The target is DNA primase from Winkia, possibly a single domain of it.

Target sequence: MRKKGKKVPRIPADQLGVDLAELVRNLRIVTSNRRGEELWVDVSNRRQLSRVAQGYAWLLEEVADCAGLARRDLLHGTEELSDSVDGDEDLDLLAVTLLENALASDMAGLQRALEDVDIEDVDIVAEIVGEMGGHLLRLQLEPAQVREALVQVADKYDADIADVVDGVEDEDEDEAEIEDVEIEDDEEEEW

Starting minibinder: MTLYELRGELMKEFFKMQRELREARREAGSREAYREARARILSEFYDRMFKRQREVREAERAQ

All structures and outcomes here are computed predictions, not measurements.

Round 1 makes two binder substitutions, Arg22→Glu and Leu42→Asn. Arg22 forms salt bridges with the target's Glu89 and Asp92, while Leu42 only grazes its Glu131. The variant is expected to be a weaker binder and is dropped. The binder shifts, and although Asn42 hydrogen-bonds to target Glu131 and His135, Glu22 finds no lasting partner. Reversing a charge beside two acids is a plausible cause.

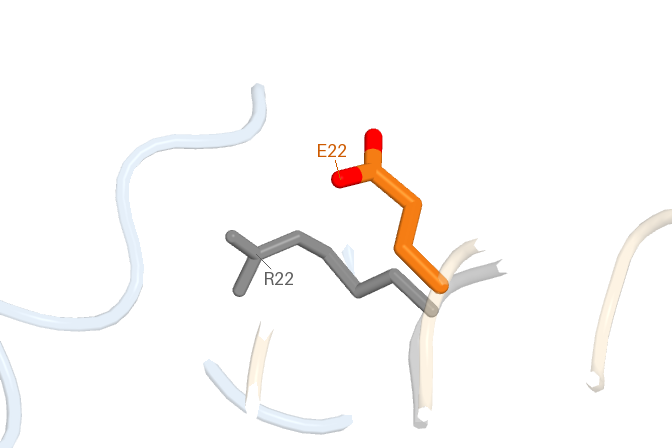
Arg22→Glu is shown with the old binder laid onto the new pose, the old side chain gray and the new orange, and no target residue (blue in other close-ups) near enough to draw. In every panel, a dashed line is a polar contact in that particular model; some don't hold up in repeat predictions, and the text doesn't count them.

Round 2 tries Gln18→Phe and Arg19→Tyr. Gln18 hydrogen-bonds to target Glu131 and rests against Ile128; Arg19 pairs with target Asp86. A large loss is predicted, and the model cannot place the binder reliably. Two aromatic rings may be poor replacements for polar groups facing acids.

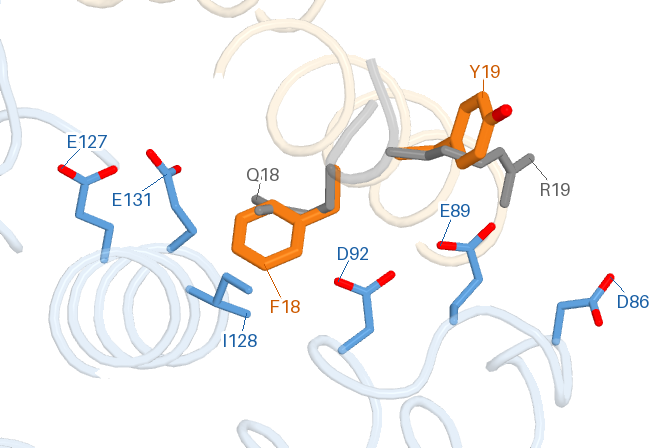
Gln18→Phe and Arg19→Tyr are shown with target Asp86, Glu89, Ile128 and Glu131.

Round 3 returns to the same glutamine with Gln18→Ser alone. This is predicted to diminish binding, and the binder's placement is again uncertain. Serine is polar, but probably too short to reach the target's Glu131.

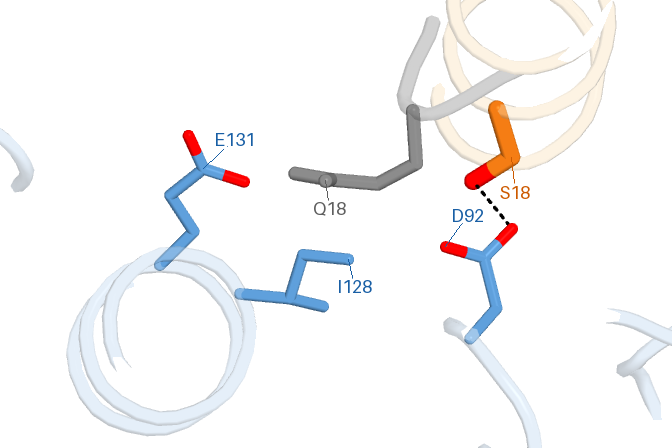
Gln18→Ser is shown with target Asp92, Ile128 and Glu131.

Round 4 tests Met11→Ile, where the methionine lies against target Glu80, Leu81 and Leu139. The result is a predicted gain and becomes the best design so far. Ile11 touches the same residues, so the contacts do not explain the improvement. A stiffer hydrophobic side chain may fit more snugly between the two leucines.

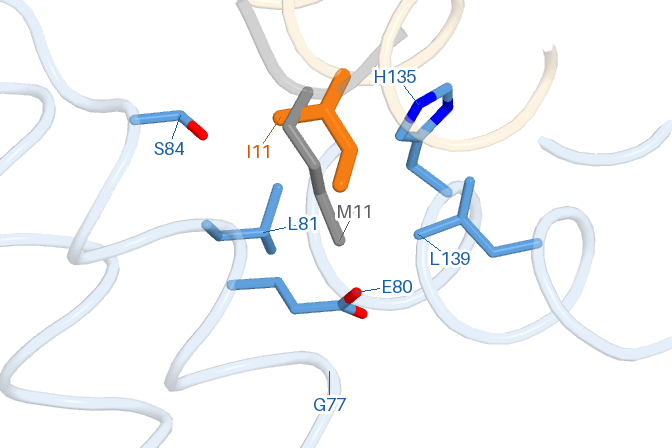
Met11→Ile is shown with target Glu80, Leu81 and Leu139.

Round 5 adds Phe15→Leu and Arg35→Leu. Phe15 covers target Leu81, Ser84, Val85, Asp92 and Met132, and the binder's Arg35 forms a salt bridge with target Glu38. The pair is predicted to boost binding, and both are carried forward. Leu15 keeps all those neighbours but Met132, Leu35 still touches Glu38, and the binder's Phe14 now reaches target Leu81. A smaller residue at 15 may let the helix settle, though neither substitution is tested alone.

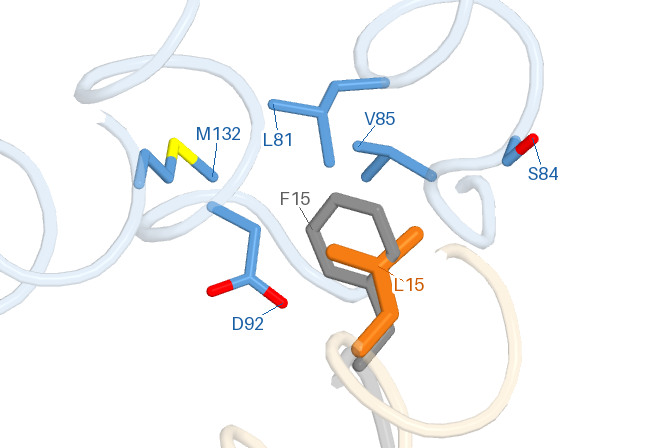
Phe15→Leu is shown with target Leu81, Ser84, Val85, Asp92 and Met132.

Round 6 combines Leu35→Met, Arg57→Glu and Arg61→Lys. Leu35 touches target Glu38, Arg57 pairs with target Glu142 and Glu179, and Arg61 has no regular partner. This is expected to be a much weaker binder. It sits differently, with Met35 spreading over target Gly36 to Glu38 while Glu57 and Lys61 hold nothing. An acid facing such an acidic region is the likeliest problem.

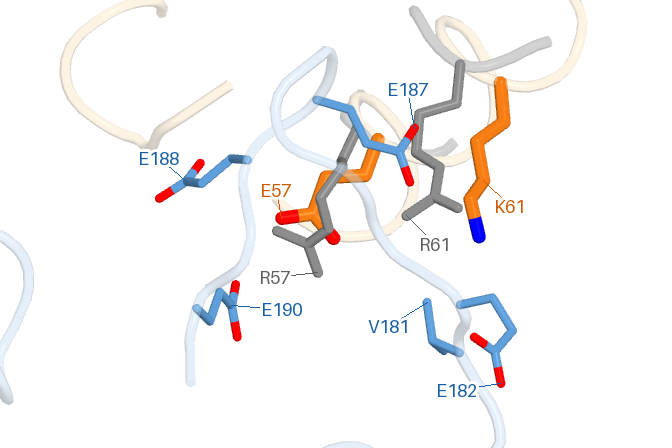
Arg57→Glu and Arg61→Lys are shown with the old binder laid onto the new pose, near target Val181, Glu182, Glu187 and Glu188.

Round 7 makes Ile11→Arg, Leu15→Gln and Phe45→Leu. The first two positions share the patch around target Leu81, and Phe45 contacts target His135. The predicted loss is large, with no dependable binding arrangement. Charged and polar groups probably suit that hydrophobic patch badly, although the three effects cannot be separated.

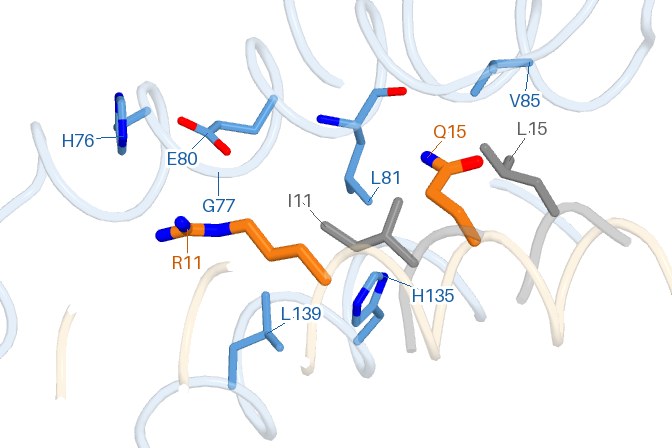
Ile11→Arg and Leu15→Gln are shown with target Glu80, Leu81, Val85 and Leu139.

Round 8 brings Arg38→Tyr, Leu42→Arg and Glu58→Trp. Arg38 bridges target Glu127 and Glu131, Leu42 brushes target Asn33, and Glu58 makes no lasting contact. Together they are predicted to diminish binding. Tyr38 and Arg42 both engage Glu131, while Trp58 stays unpartnered. The binder's Gln18 loses its hydrogen bond to that glutamate, so the new contacts may merely displace useful ones.

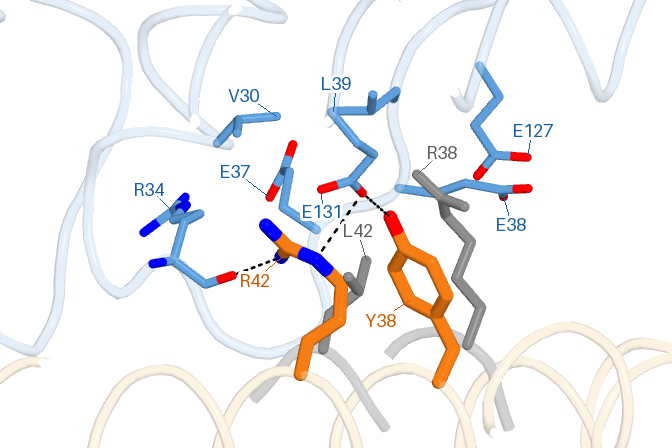
Arg38→Tyr and Leu42→Arg are shown with target Arg34, Glu38, Glu127 and Glu131.

Round 9 introduces Leu21→Lys, Arg25→Tyr and Arg31→Asp. Leu21 sits just within reach of target Glu131, Arg25 pairs with target Asp123 and Glu127, and Arg31 with target Glu38. The variant is expected to be a stronger binder and takes over as the best design so far. Lys21 forms a salt bridge with Glu131, while Tyr25 and Asp31 have no stable partners. That bridge may outweigh those surrendered, but the gain belongs to the set.

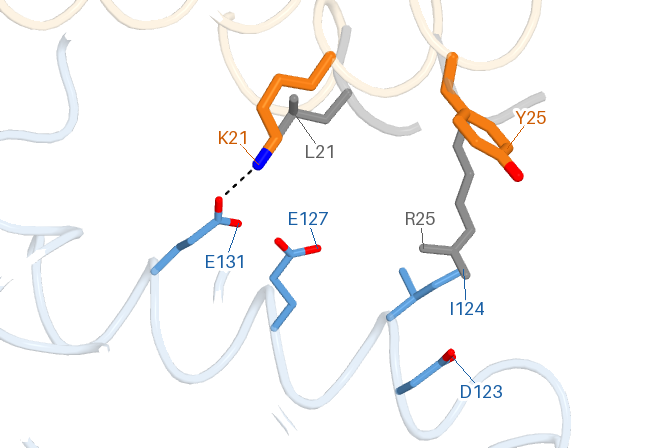
Arg25→Tyr and Leu21→Lys are shown with target Asp123, Ile124, Glu127 and Glu131.

Round 10 tries Leu10→Gln and Tyr25→Arg. Leu10 leans on target Leu139 and has a backbone hydrogen bond with target His135; Tyr25 is free. The outcome is a predicted loss. Arg25 touches target Ile124, and Gln10 keeps the hydrogen bond but leaves Leu139, suggesting that the hydrophobic contact matters.

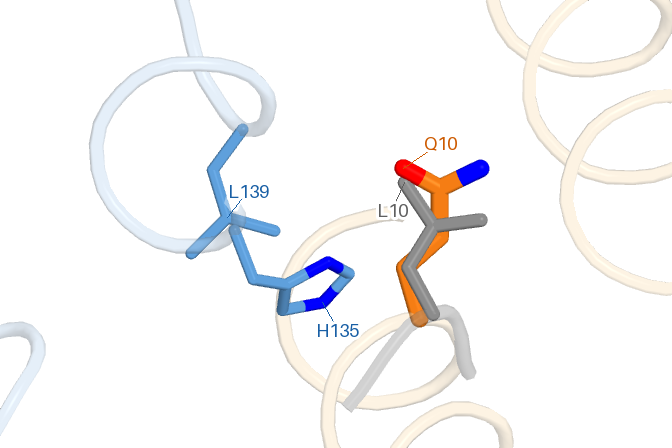
Leu10→Gln is shown with target His135 and Leu139.

Round 11 pairs Ser43→Thr with Phe50→Tyr. Ser43 touches target Arg34, and Phe50 lies against Glu173 and Glu177 in the target's acidic tail. A weaker binder is expected. Thr43 hydrogen-bonds to the backbone of Arg34, while Tyr50 trades the tail for target Pro143, perhaps because its hydroxyl fits poorly.

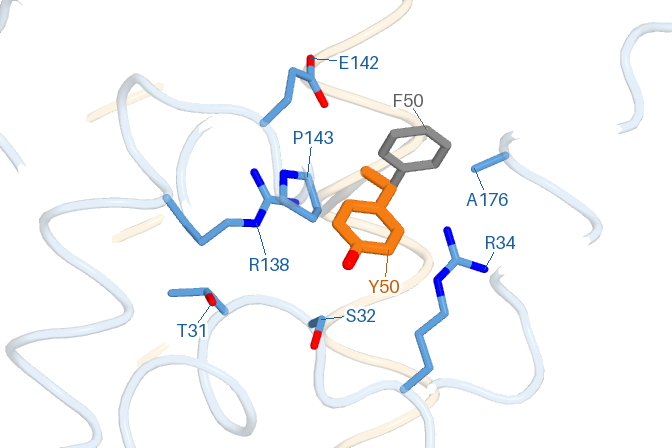
Phe50→Tyr is shown with target Arg34, Arg138, Glu142 and Pro143.

Round 12 makes Leu10→Asn and Gln53→Met. Leu10 contacts target His135 and Leu139, and Gln53 hydrogen-bonds to target Arg138, including its backbone. These are predicted to diminish binding sharply. Asn10 loses Leu139, as glutamine did, and Met53 only skims Arg138 and Leu139. Giving up both hydrophobic contact and hydrogen bonds could explain the size of the drop.

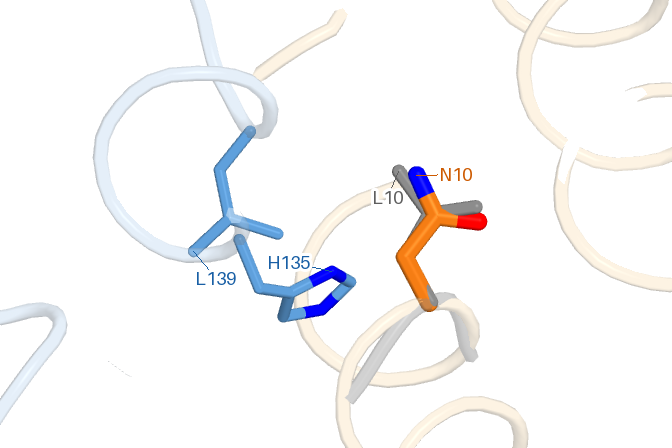
Leu10→Asn is shown with target His135 and Leu139.

Round 13 tests Phe50→Tyr by itself, at the ring touching target Glu173 and Glu177. It gives a predicted loss. Tyr50 again parts from those residues, this time for target Arg34. The hydroxyl is thus unfavorable even without Thr43, possibly because it disturbs the fit against the tail.

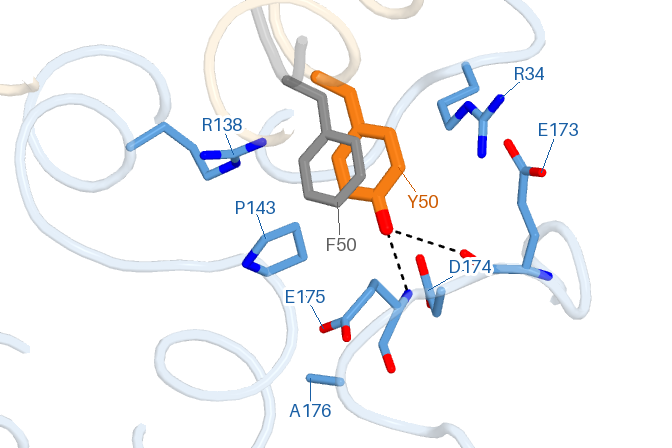
Phe50→Tyr is shown with target Arg34, Arg138, Pro143 and Glu173.

Round 14 makes Met49→Asp, where the methionine rests against target Arg138. The design is expected to be a far weaker binder. Asp49 does form a salt bridge with Arg138, but the binder's Leu10 loses its bond to target His135 and its Leu15 leaves target Leu81. The charge pair apparently cannot make up for the disturbed fit.

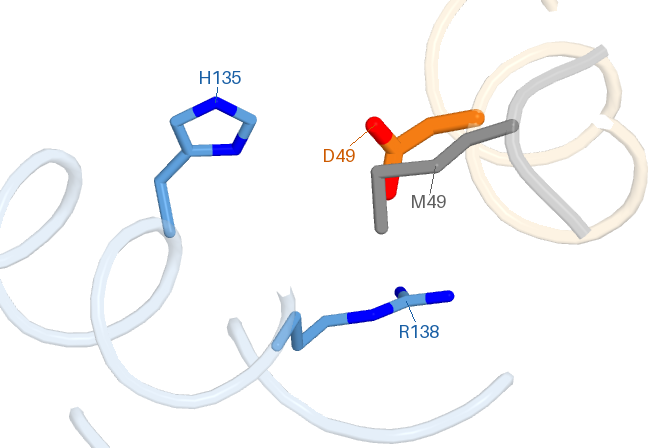
Met49→Asp is shown with target His135 and Arg138.

Round 15 combines Ile11→Val, Arg19→Tyr and Lys21→Arg. Ile11 sits between target Leu81 and Leu139, Arg19 touches target Glu89, and Lys21 pairs with target Glu131. A large loss is predicted, and the binder's position is unresolved. Valine may underfill its site, but Tyr19 also appeared in round 2, so the cause remains open.

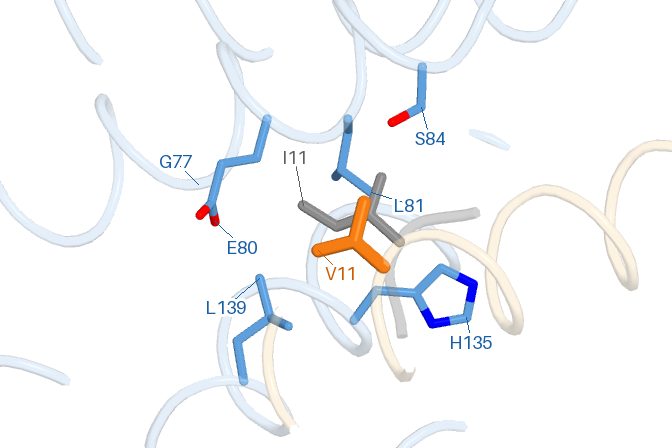
Ile11→Val is shown with target Glu80, Leu81 and Leu139.

Round 16 isolates Tyr25→Arg, at a tyrosine with no regular target contact. Predicted binding is essentially unchanged, and Tyr25 stays. Arg25 finds no lasting partner either. This points to Gln10 as the cause of round 10's loss, and away from Tyr25 as the source of round 9's gain.

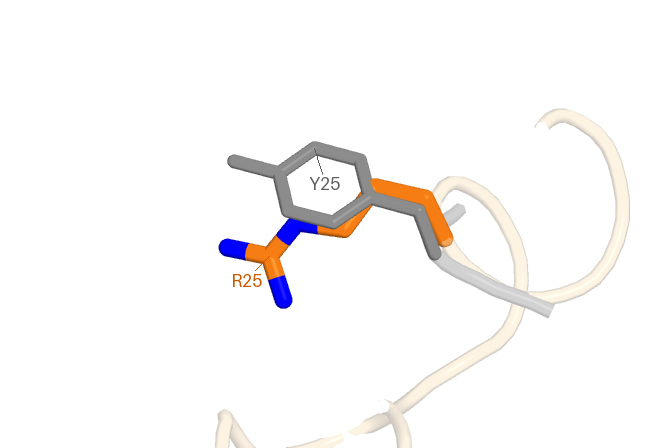
Tyr25→Arg is shown with no target residue near enough to draw.

Round 17 tries Arg57→Met, at the arginine paired with target Glu142. This is predicted to diminish binding. Met57 still touches Glu142 but cannot form a salt bridge, so the positive charge seems to matter, consistent with round 6.

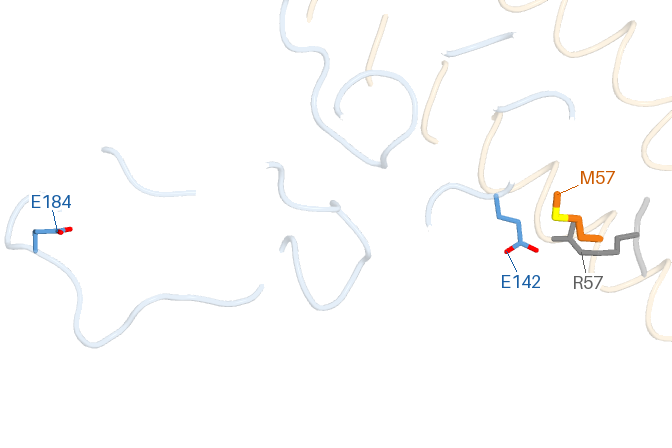
Arg57→Met is shown with target Glu142 and Glu184.

Round 18 makes Arg22→Glu alone, replacing the partner of target Glu89 and Asp92. The predicted loss is large. Glu22 lies close to Asp92 and the binder moves, losing the contacts of its Arg7 and Ile11 with target Glu80. Repulsion between the acids is the likely trigger.

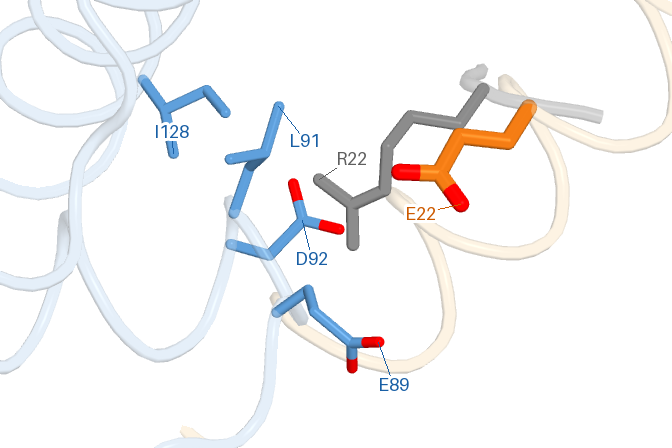
Arg22→Glu is shown with target Glu89, Leu91, Asp92 and Ile128.

The best design overall comes from round 9 and carries Met11→Ile, Phe15→Leu, Leu21→Lys, Arg25→Tyr, Arg31→Asp and Arg35→Leu. It is expected to be a much stronger binder than the start, and its interface is modelled with confidence.

Best design: MTLYELRGELIKEFLKMQREKREAYREAGSDEAYLEARARILSEFYDRMFKRQREVREAERAQ

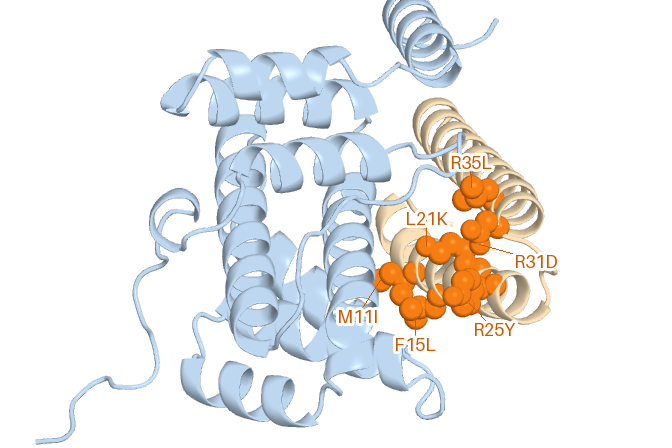
The whole final complex is shown with the target pale blue, the binder pale orange and the side chains that differ from the start as orange spheres.

The predictions favor a hydrophobic face on the binder's first helix, with Leu10, Ile11, Phe14 and Leu15 covering target Leu81, Val85, Met132, His135 and Leu139. Around it, they favor positive or hydrogen-bonding side chains facing the target's acids: Arg7 at Glu80, Gln18 and Lys21 at Glu131, and Arg22 at Glu89 and Asp92. On the second helix, they favor keeping Arg38 by target Glu127, Met49 and Gln53 at target Arg138, Phe50 against the acidic tail, and Arg57 at target Glu142. Binder position 25 accepts either tyrosine or arginine.

The predictions disfavor acids at binder positions 22 and 49, loss of the positive charge at 57, serine at 18 and tyrosine at 50. On evidence from combined substitutions, they also disfavor polar residues in the hydrophobic face and tyrosine at 19. A new salt bridge appears worthwhile only when it leaves that face seated.